Mutating an antibody Fv against a DUF433 protein

The target is a DUF433 domain-containing protein from Emticicia: MKTSTFITSNPDILMGKPTITGTRLAVDMILEKLAAGQTEQQLLEDYPRLTHEAIQAVLQFAAEAVREMKVYSIAS

The starting Fv, numbered sequentially along each chain, is: VH: QVQLVQSGAELKKPGASVKLSCKASGYTFTDYDISWVKQATGQGLEWIGEINPEYGDTYYNEKFKGRATLTADKSTSTAYMELRSLRSEDSAVYFCARSPADSWIDIWGTGTTVTVSS VL: DIQMTQSPSSLSASVGDRVTITCKASDHIKKALAWYQQKPGQAPRLLISGISKLQTGVPSRFSGSGTGKDYTLTISSLQPEDFATYYCQQVETPPYTFGGGTKVEIK

Here is the predicted structure of the unmutated complex.
Amino acid sequence: MKTSTFITSNPDILMGKPTITGTRLAVDMILEKLAAGQTEQQLLEDYPRLTHEAIQAVLQFAAEAVREMKVYSIAS
Amino acid sequence: QVQLVQSGAELKKPGASVKLSCKASGYTFTDYDISWVKQATGQGLEWIGEINPEYGDTYYNEKFKGRATLTADKSTSTAYMELRSLRSEDSAVYFCARSPADSWIDIWGTGTTVTVSS
Amino acid sequence: DIQMTQSPSSLSASVGDRVTITCKASDHIKKALAWYQQKPGQAPRLLISGISKLQTGVPSRFSGSGTGKDYTLTISSLQPEDFATYYCQQVETPPYTFGGGTKVEIK
């Protein structure tokens, strides 16, 4: 699955936030709904222009972004 | 309870403008789009456009572009539609409605009747 | 723009009848179809999303189906509270157009 096929940043759409190509569905909104406990099936039912493949692309996009970051944890 | 409460009836003359309000409650206002729908007396439903309240991005039906302006005020959880250069065929009930982005309407507002008469 | 052609525009039926309402899309809309019910003097209410998913509180006598560009709302046994106007809507391609409506009247 290729994230570049499913995810676009257009400065005229949601101030350039990553979105599902051809839509106003924000990548971060999808991630936030999954984190809040919504299932993939619930998302597909609520967003008719969303697909399983697009959700996989969103998750891959996030994984790639996290892989390139450095995060320090300080045990307290 | 999720509610969209709309402003009261408006009586206008041709050429005037009207600004309709839509107060949202019972949910996080910025999590959903607000759509606007026209229903002229005895007629069907016509989609006007939608606004993302977080960023203010709008999408209009071309038929209304240039005359309709959608805005939202996050601090008051209120969406607005202004319709300019009113004509008699603009007489209708106007609904605001909540929808997930690029999706169907899940909650409808109470509707505002606009009457344009000379 | 995708046009939604809804038929019939009106029908008369008796309590207990099976009622079928159709919408035809002018282009492919996949699963992006919803049905609304509107009673006189009220706002519409979402009945069915995604062709066939009944909304919470919608009686099981309502059902939706469709393939290609042809979509159907069925009321299996009409009840007195079902006398209303019904609209389909596509949400695949903006503008998100509605069908012309079907008024279901008591015979």

All structures and binding effects here are computed, and experiments would be needed to confirm them.

The first design is VH Y55F/S103G. VH Y55 lies against target M15 and K17 and hydrogen bonds to K17, while VH S103 bonds to the backbone of target D46 and touches P48. The design ranks far worse than the start. No reliable binding pose emerges. Both mutations remove a hydroxyl, so lost hydrogen bonds are a plausible cause.

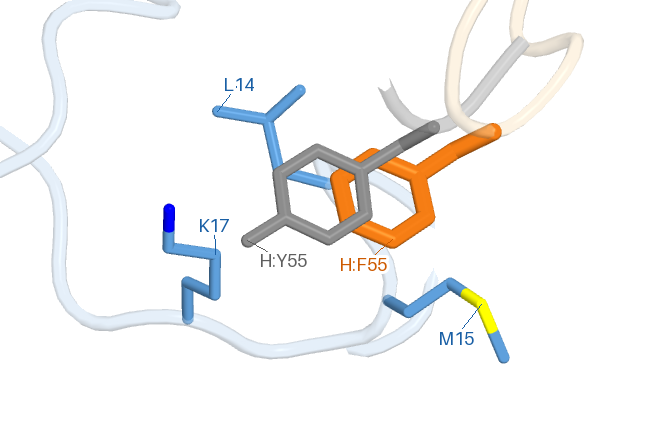
VH Y55F is shown with the old side chain in gray, the new one in orange and target L14, M15 and K17 in blue. Each close-up shows one of several predicted models, with close polar atoms joined by dashes; the text follows the consensus of the predictions, so the two can differ.

Next comes VH P100M with VL K31Y. VH P100 rests on target Y47, and VL K31 hydrogen bonds to the backbone of target L44 and contacts P48. Computed binding goes down. The methionine reaches target D46 as well as Y47, but the tyrosine only grazes P48, suggesting that the lost backbone bond matters.

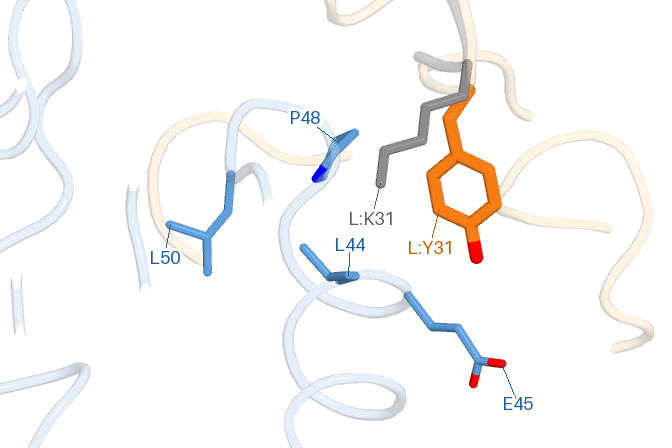
VL K31Y is shown with target L44, E45, P48 and L50.

VH P100N with VL A32H replaces residues that sit against target Y47 and P48, respectively. This is a much poorer predicted binder than the start, with no dependable model of the complex. Histidine may crowd target P48, or losing the proline may loosen CDR-H3.

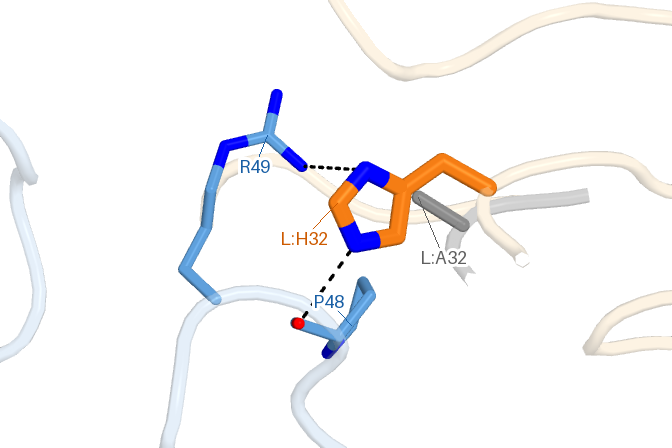
VL A32H appears beside target P48 and R49.

In VH N52D/S99Q, the original asparagine contacts target L14, and the serine has no steady partner on the target. The design ranks about the same, so the start is retained. VH D52 only brushes target L14 and R24, and VH Q99 makes no lasting contact. Gains elsewhere, including a hydrogen bond from VH Y32 to target K33, may offset reduced packing on target L14 and P48.

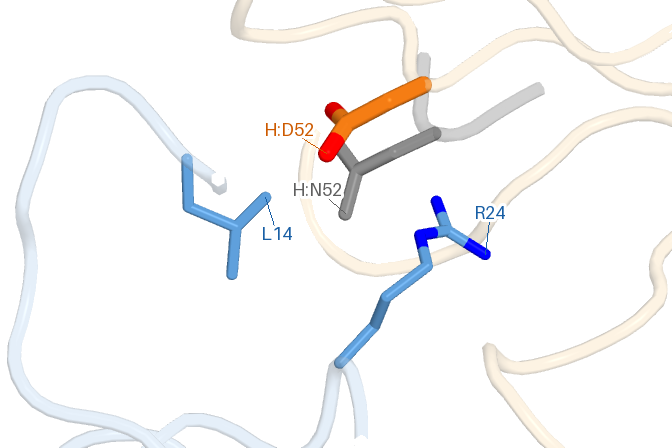
VH N52D is drawn with target L14 and R24.

VH P100D/D102E comes with VL P94G. VH P100 contacts target Y47, VH D102 bonds to the backbone of target R24 and forms a salt bridge with R49, and VL P94 grazes target R49. The design is expected to be a weaker binder than the start. The pose shifts, VH D100 and VL G94 make no steady contact, and VH E102 touches target L25, Y47 and R49 without the salt bridge. VH D57 replaces VH E50 in pairing with target R24. Losing the proline's packing may contribute, though no mutation is tested alone.

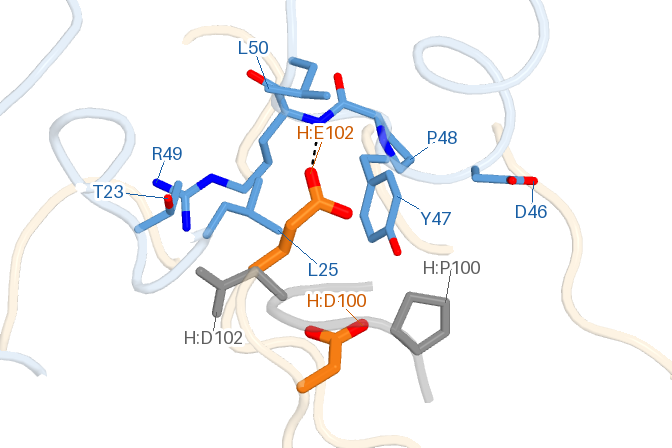
VH P100D/D102E is shown with target residues including L25, Y47 and R49.

Another design joins VH D102L/W104D to VL K31F. VH D102 engages target R24 and R49, VH W104 and VL K31 both lean on target P48, and the lysine also bonds to target L44. Computed binding falls far below that of the start. The Fv cannot be placed with confidence, perhaps because a salt bridge, hydrogen bonds and aromatic packing are removed together.

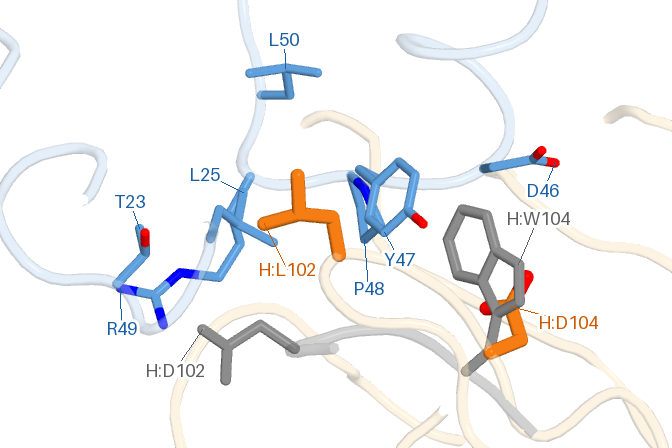
VH D102L/W104D is laid onto the earlier design's pose, near target Y47, P48 and R49.

VL K31R/K53R changes the lysine that contacts target L44 and P48 and another that forms a salt bridge with target E45. This is a better predicted binder and becomes the best design so far. VL R31 now hydrogen bonds to the backbone of target L44, Y47, P48 and L50, while VL R53 keeps the salt bridge. Arginine can donate hydrogen bonds to several carbonyls at once, which may explain the gain, although the two mutations are not separated.

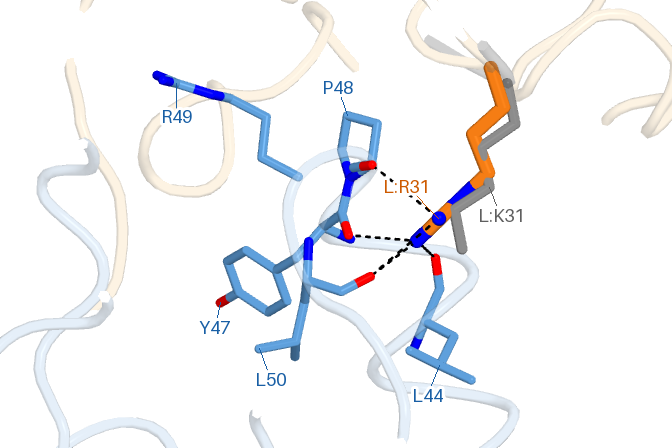
VL K31R is shown with target L44, Y47, P48, R49 and L50.

On this new background, VL R31L/V91E alters the backbone-binding arginine and a valine that touches target P48 in the starting model. The pair is predicted to be severely damaging, and no trustworthy pose results. A leucine side chain cannot donate hydrogen bonds, and glutamate may be poorly suited to the nonpolar proline ring.

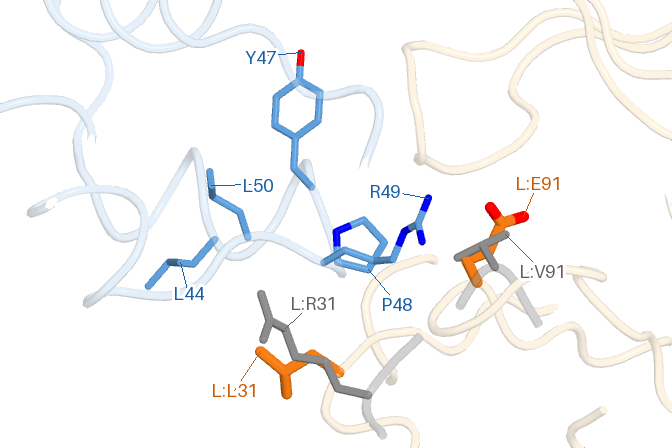
VL R31L/V91E appears with target L44, Y47, P48, R49 and L50.

VH D57I with VL E92L exchanges two acidic residues for hydrophobic ones. VH D57 touches target L14 and bonds to its backbone, while VL E92 uses its own backbone to bond to target R49. The design ranks far below the best so far, and its placement is uncertain. Removing negative charge near target R24 and R49 is a possible reason.

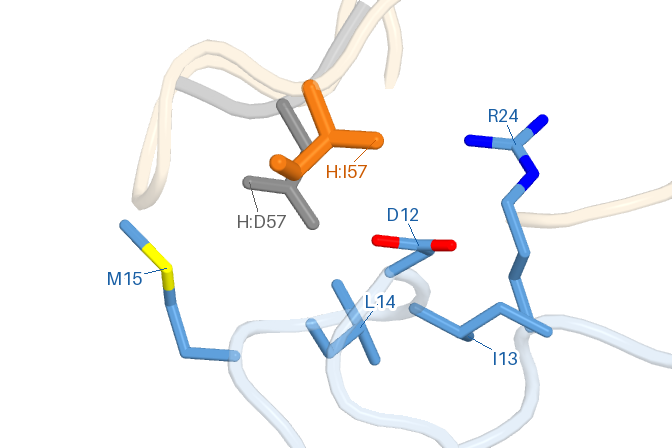
VH D57I is drawn with target D12, I13, L14, M15 and R24.

VH D33N/P100R/D102L changes an aspartate that pairs with target R24 in the starting model, the proline on target Y47, and the aspartate engaging target R24 and R49. It is expected to be a much weaker binder than the best design so far. No convincing complex is found. Removing two acids and adding an arginine probably makes these loops a poor electrostatic match for the target's arginines.

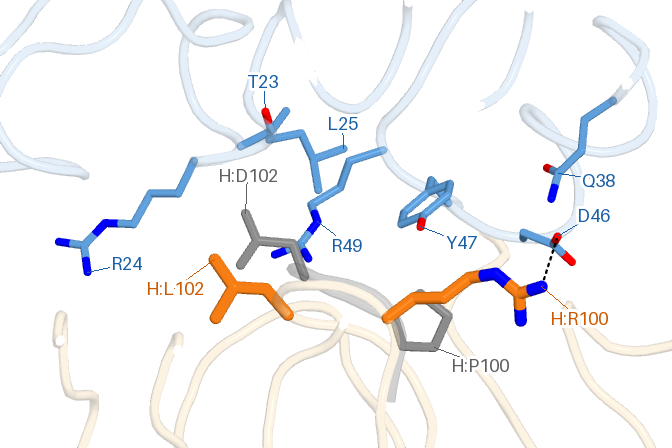
VH P100R/D102L is shown with target residues including R24, D46, Y47 and R49.

In VH E54K/T58A/D102E, the first two positions have no steady target contact, while VH D102 bonds to the backbone of target R24 and pairs with R49. Computed binding goes up, and all three mutations are carried forward with the VL arginines. VH K54 forms a salt bridge with target E32, VH E102 keeps the aspartate's interactions and also reaches target T23, and VH A58 makes no lasting contact. Nearby, VH Y55 moves its hydrogen bond from target K17 to D28, and VH Y59 settles against target R24. The new charge pair and the longer acid may both help. VH D102E also belongs to an earlier design that ranks worse, so it does not guarantee a gain.

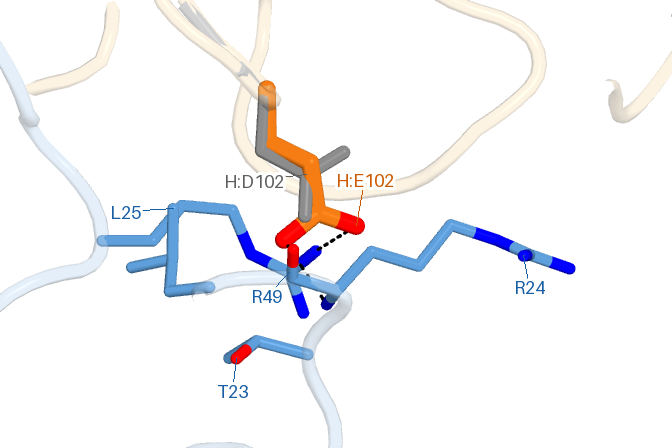
VH D102E appears with target T23, R24, L25 and R49.

VH N52I/A101S is combined with VL P94D. VH N52 contacts target L14, VH A101 skims target R24, L25 and Y47, and VL P94 has no steady contact. The set is predicted to be tolerated, with no clear gain, and is not kept. VH I52 and S101 touch the target only lightly. VL D94 and VH E50 gain salt bridges to target R24, but VH D57 loses its own, along with its bond to target L14, so the changes may cancel.

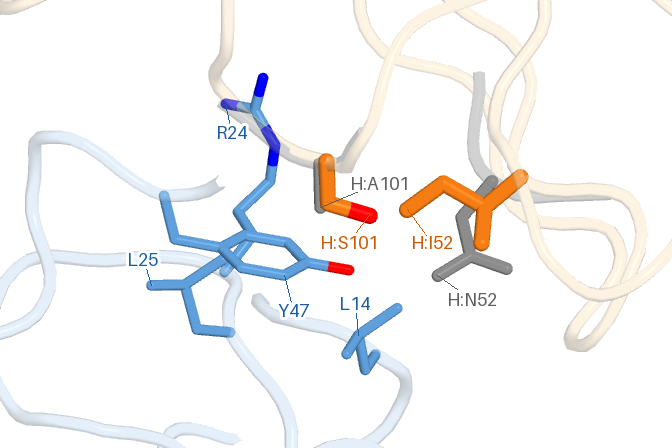
VH N52I/A101S is drawn with target L14, R24, L25 and Y47.

VH A101S with VL I29V changes the same lightly contacting alanine and an isoleucine with no steady target contact. Computed binding is essentially unchanged, and the best design so far stands. The serine skims target L25 and Y47 and the valine adds no contact, so these small changes appear to offer the interface little.

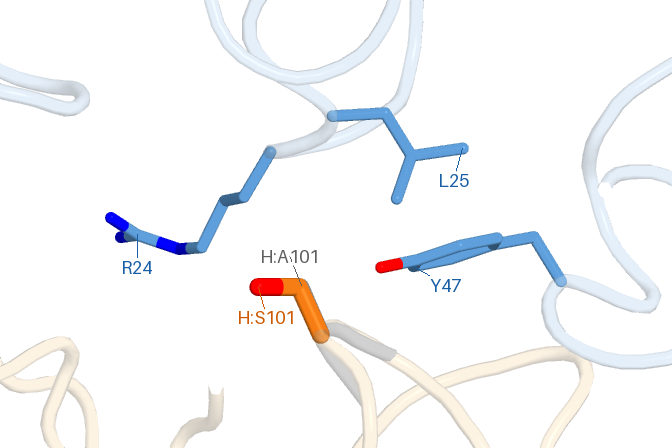
VH A101S is shown beside target R24, L25 and Y47.

VH Y59R/E102R comes with VL A32Y. VH Y59 lies against target R24, VH E102 engages target T23, R24 and R49, and VL A32 sits on target P48. This is a far poorer predicted binder than the best design so far, with no reliable pose. The new arginines may repel those of the target, and tyrosine may be too large for the alanine's place.

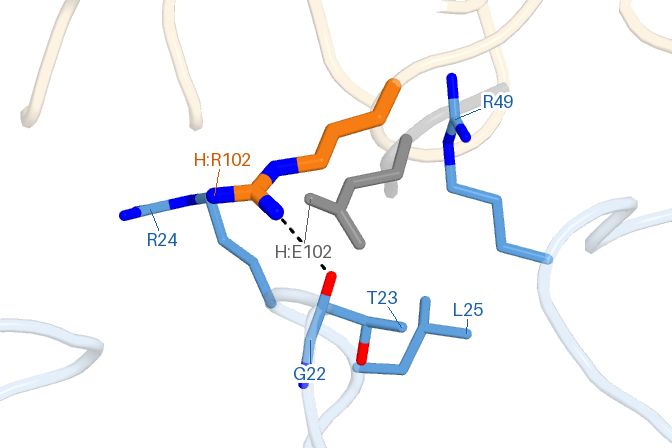
VH E102R appears with target G22, T23, R24, L25 and R49.

VL R31Y/P94I replaces the arginine bonded to the target backbone around P48 and a proline with no steady contact. The design ranks worse than the best so far. VL Y31 only grazes target P48, and VL I94 brushes target R24, whose polar partners rearrange. As with the earlier tyrosine at VL position 31, lost backbone hydrogen bonds are the likely cost.

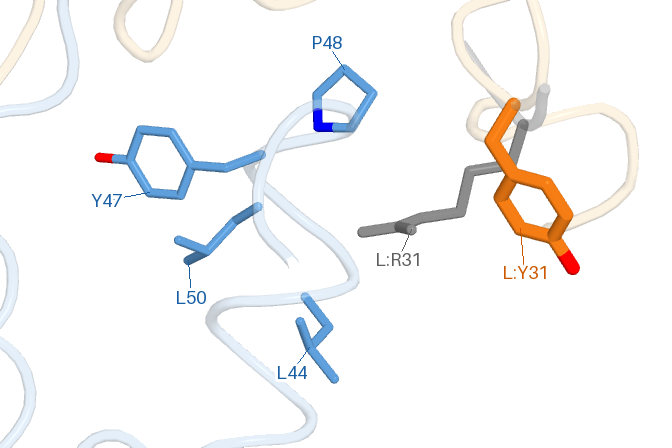
VL R31Y is shown with target L44, Y47, P48 and L50.

The best design overall carries VH E54K/T58A/D102E and VL K31R/K53R. It ranks far better than the start, and its interface is predicted with confidence. Its sequence is: VH: QVQLVQSGAELKKPGASVKLSCKASGYTFTDYDISWVKQATGQGLEWIGEINPKYGDAYYNEKFKGRATLTADKSTSTAYMELRSLRSEDSAVYFCARSPAESWIDIWGTGTTVTVSS VL: DIQMTQSPSSLSASVGDRVTITCKASDHIKRALAWYQQKPGQAPRLLISGISRLQTGVPSRFSGSGTGKDYTLTISSLQPEDFATYYCQQVETPPYTFGGGTKVEIK

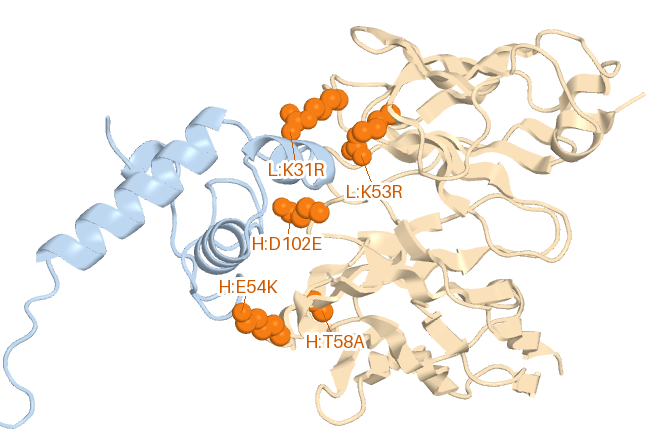
The whole final complex is shown with the target in pale blue, the binder in pale orange and the side chains that differ from the start as orange spheres.

The predictions favor a binder that meets target R24 and R49 with acidic side chains, here VH D57 and E102, and meets target E32 and E45 with basic ones, here VH K54 and VL R53. They favor arginine at VL position 31, where it can bond to the target backbone around P48. Packing comes from VH P100 on target Y47, VH W104 and the small VL A32 on target P48, and VH Y59 on target R24. VH Y55 covers target L14, M15 and K17 and bonds to D28, while VH S103 bonds to target D46, so both hydroxyls look worth keeping.

The predictions disfavor designs with hydrophobic or basic residues at VH 102, a hydrophobic residue at VH 57, leucine or aromatics at VL 31, bulky residues at VL 32, or a replacement for VH P100. Because every design changes several residues, each of these single-position preferences remains an inference.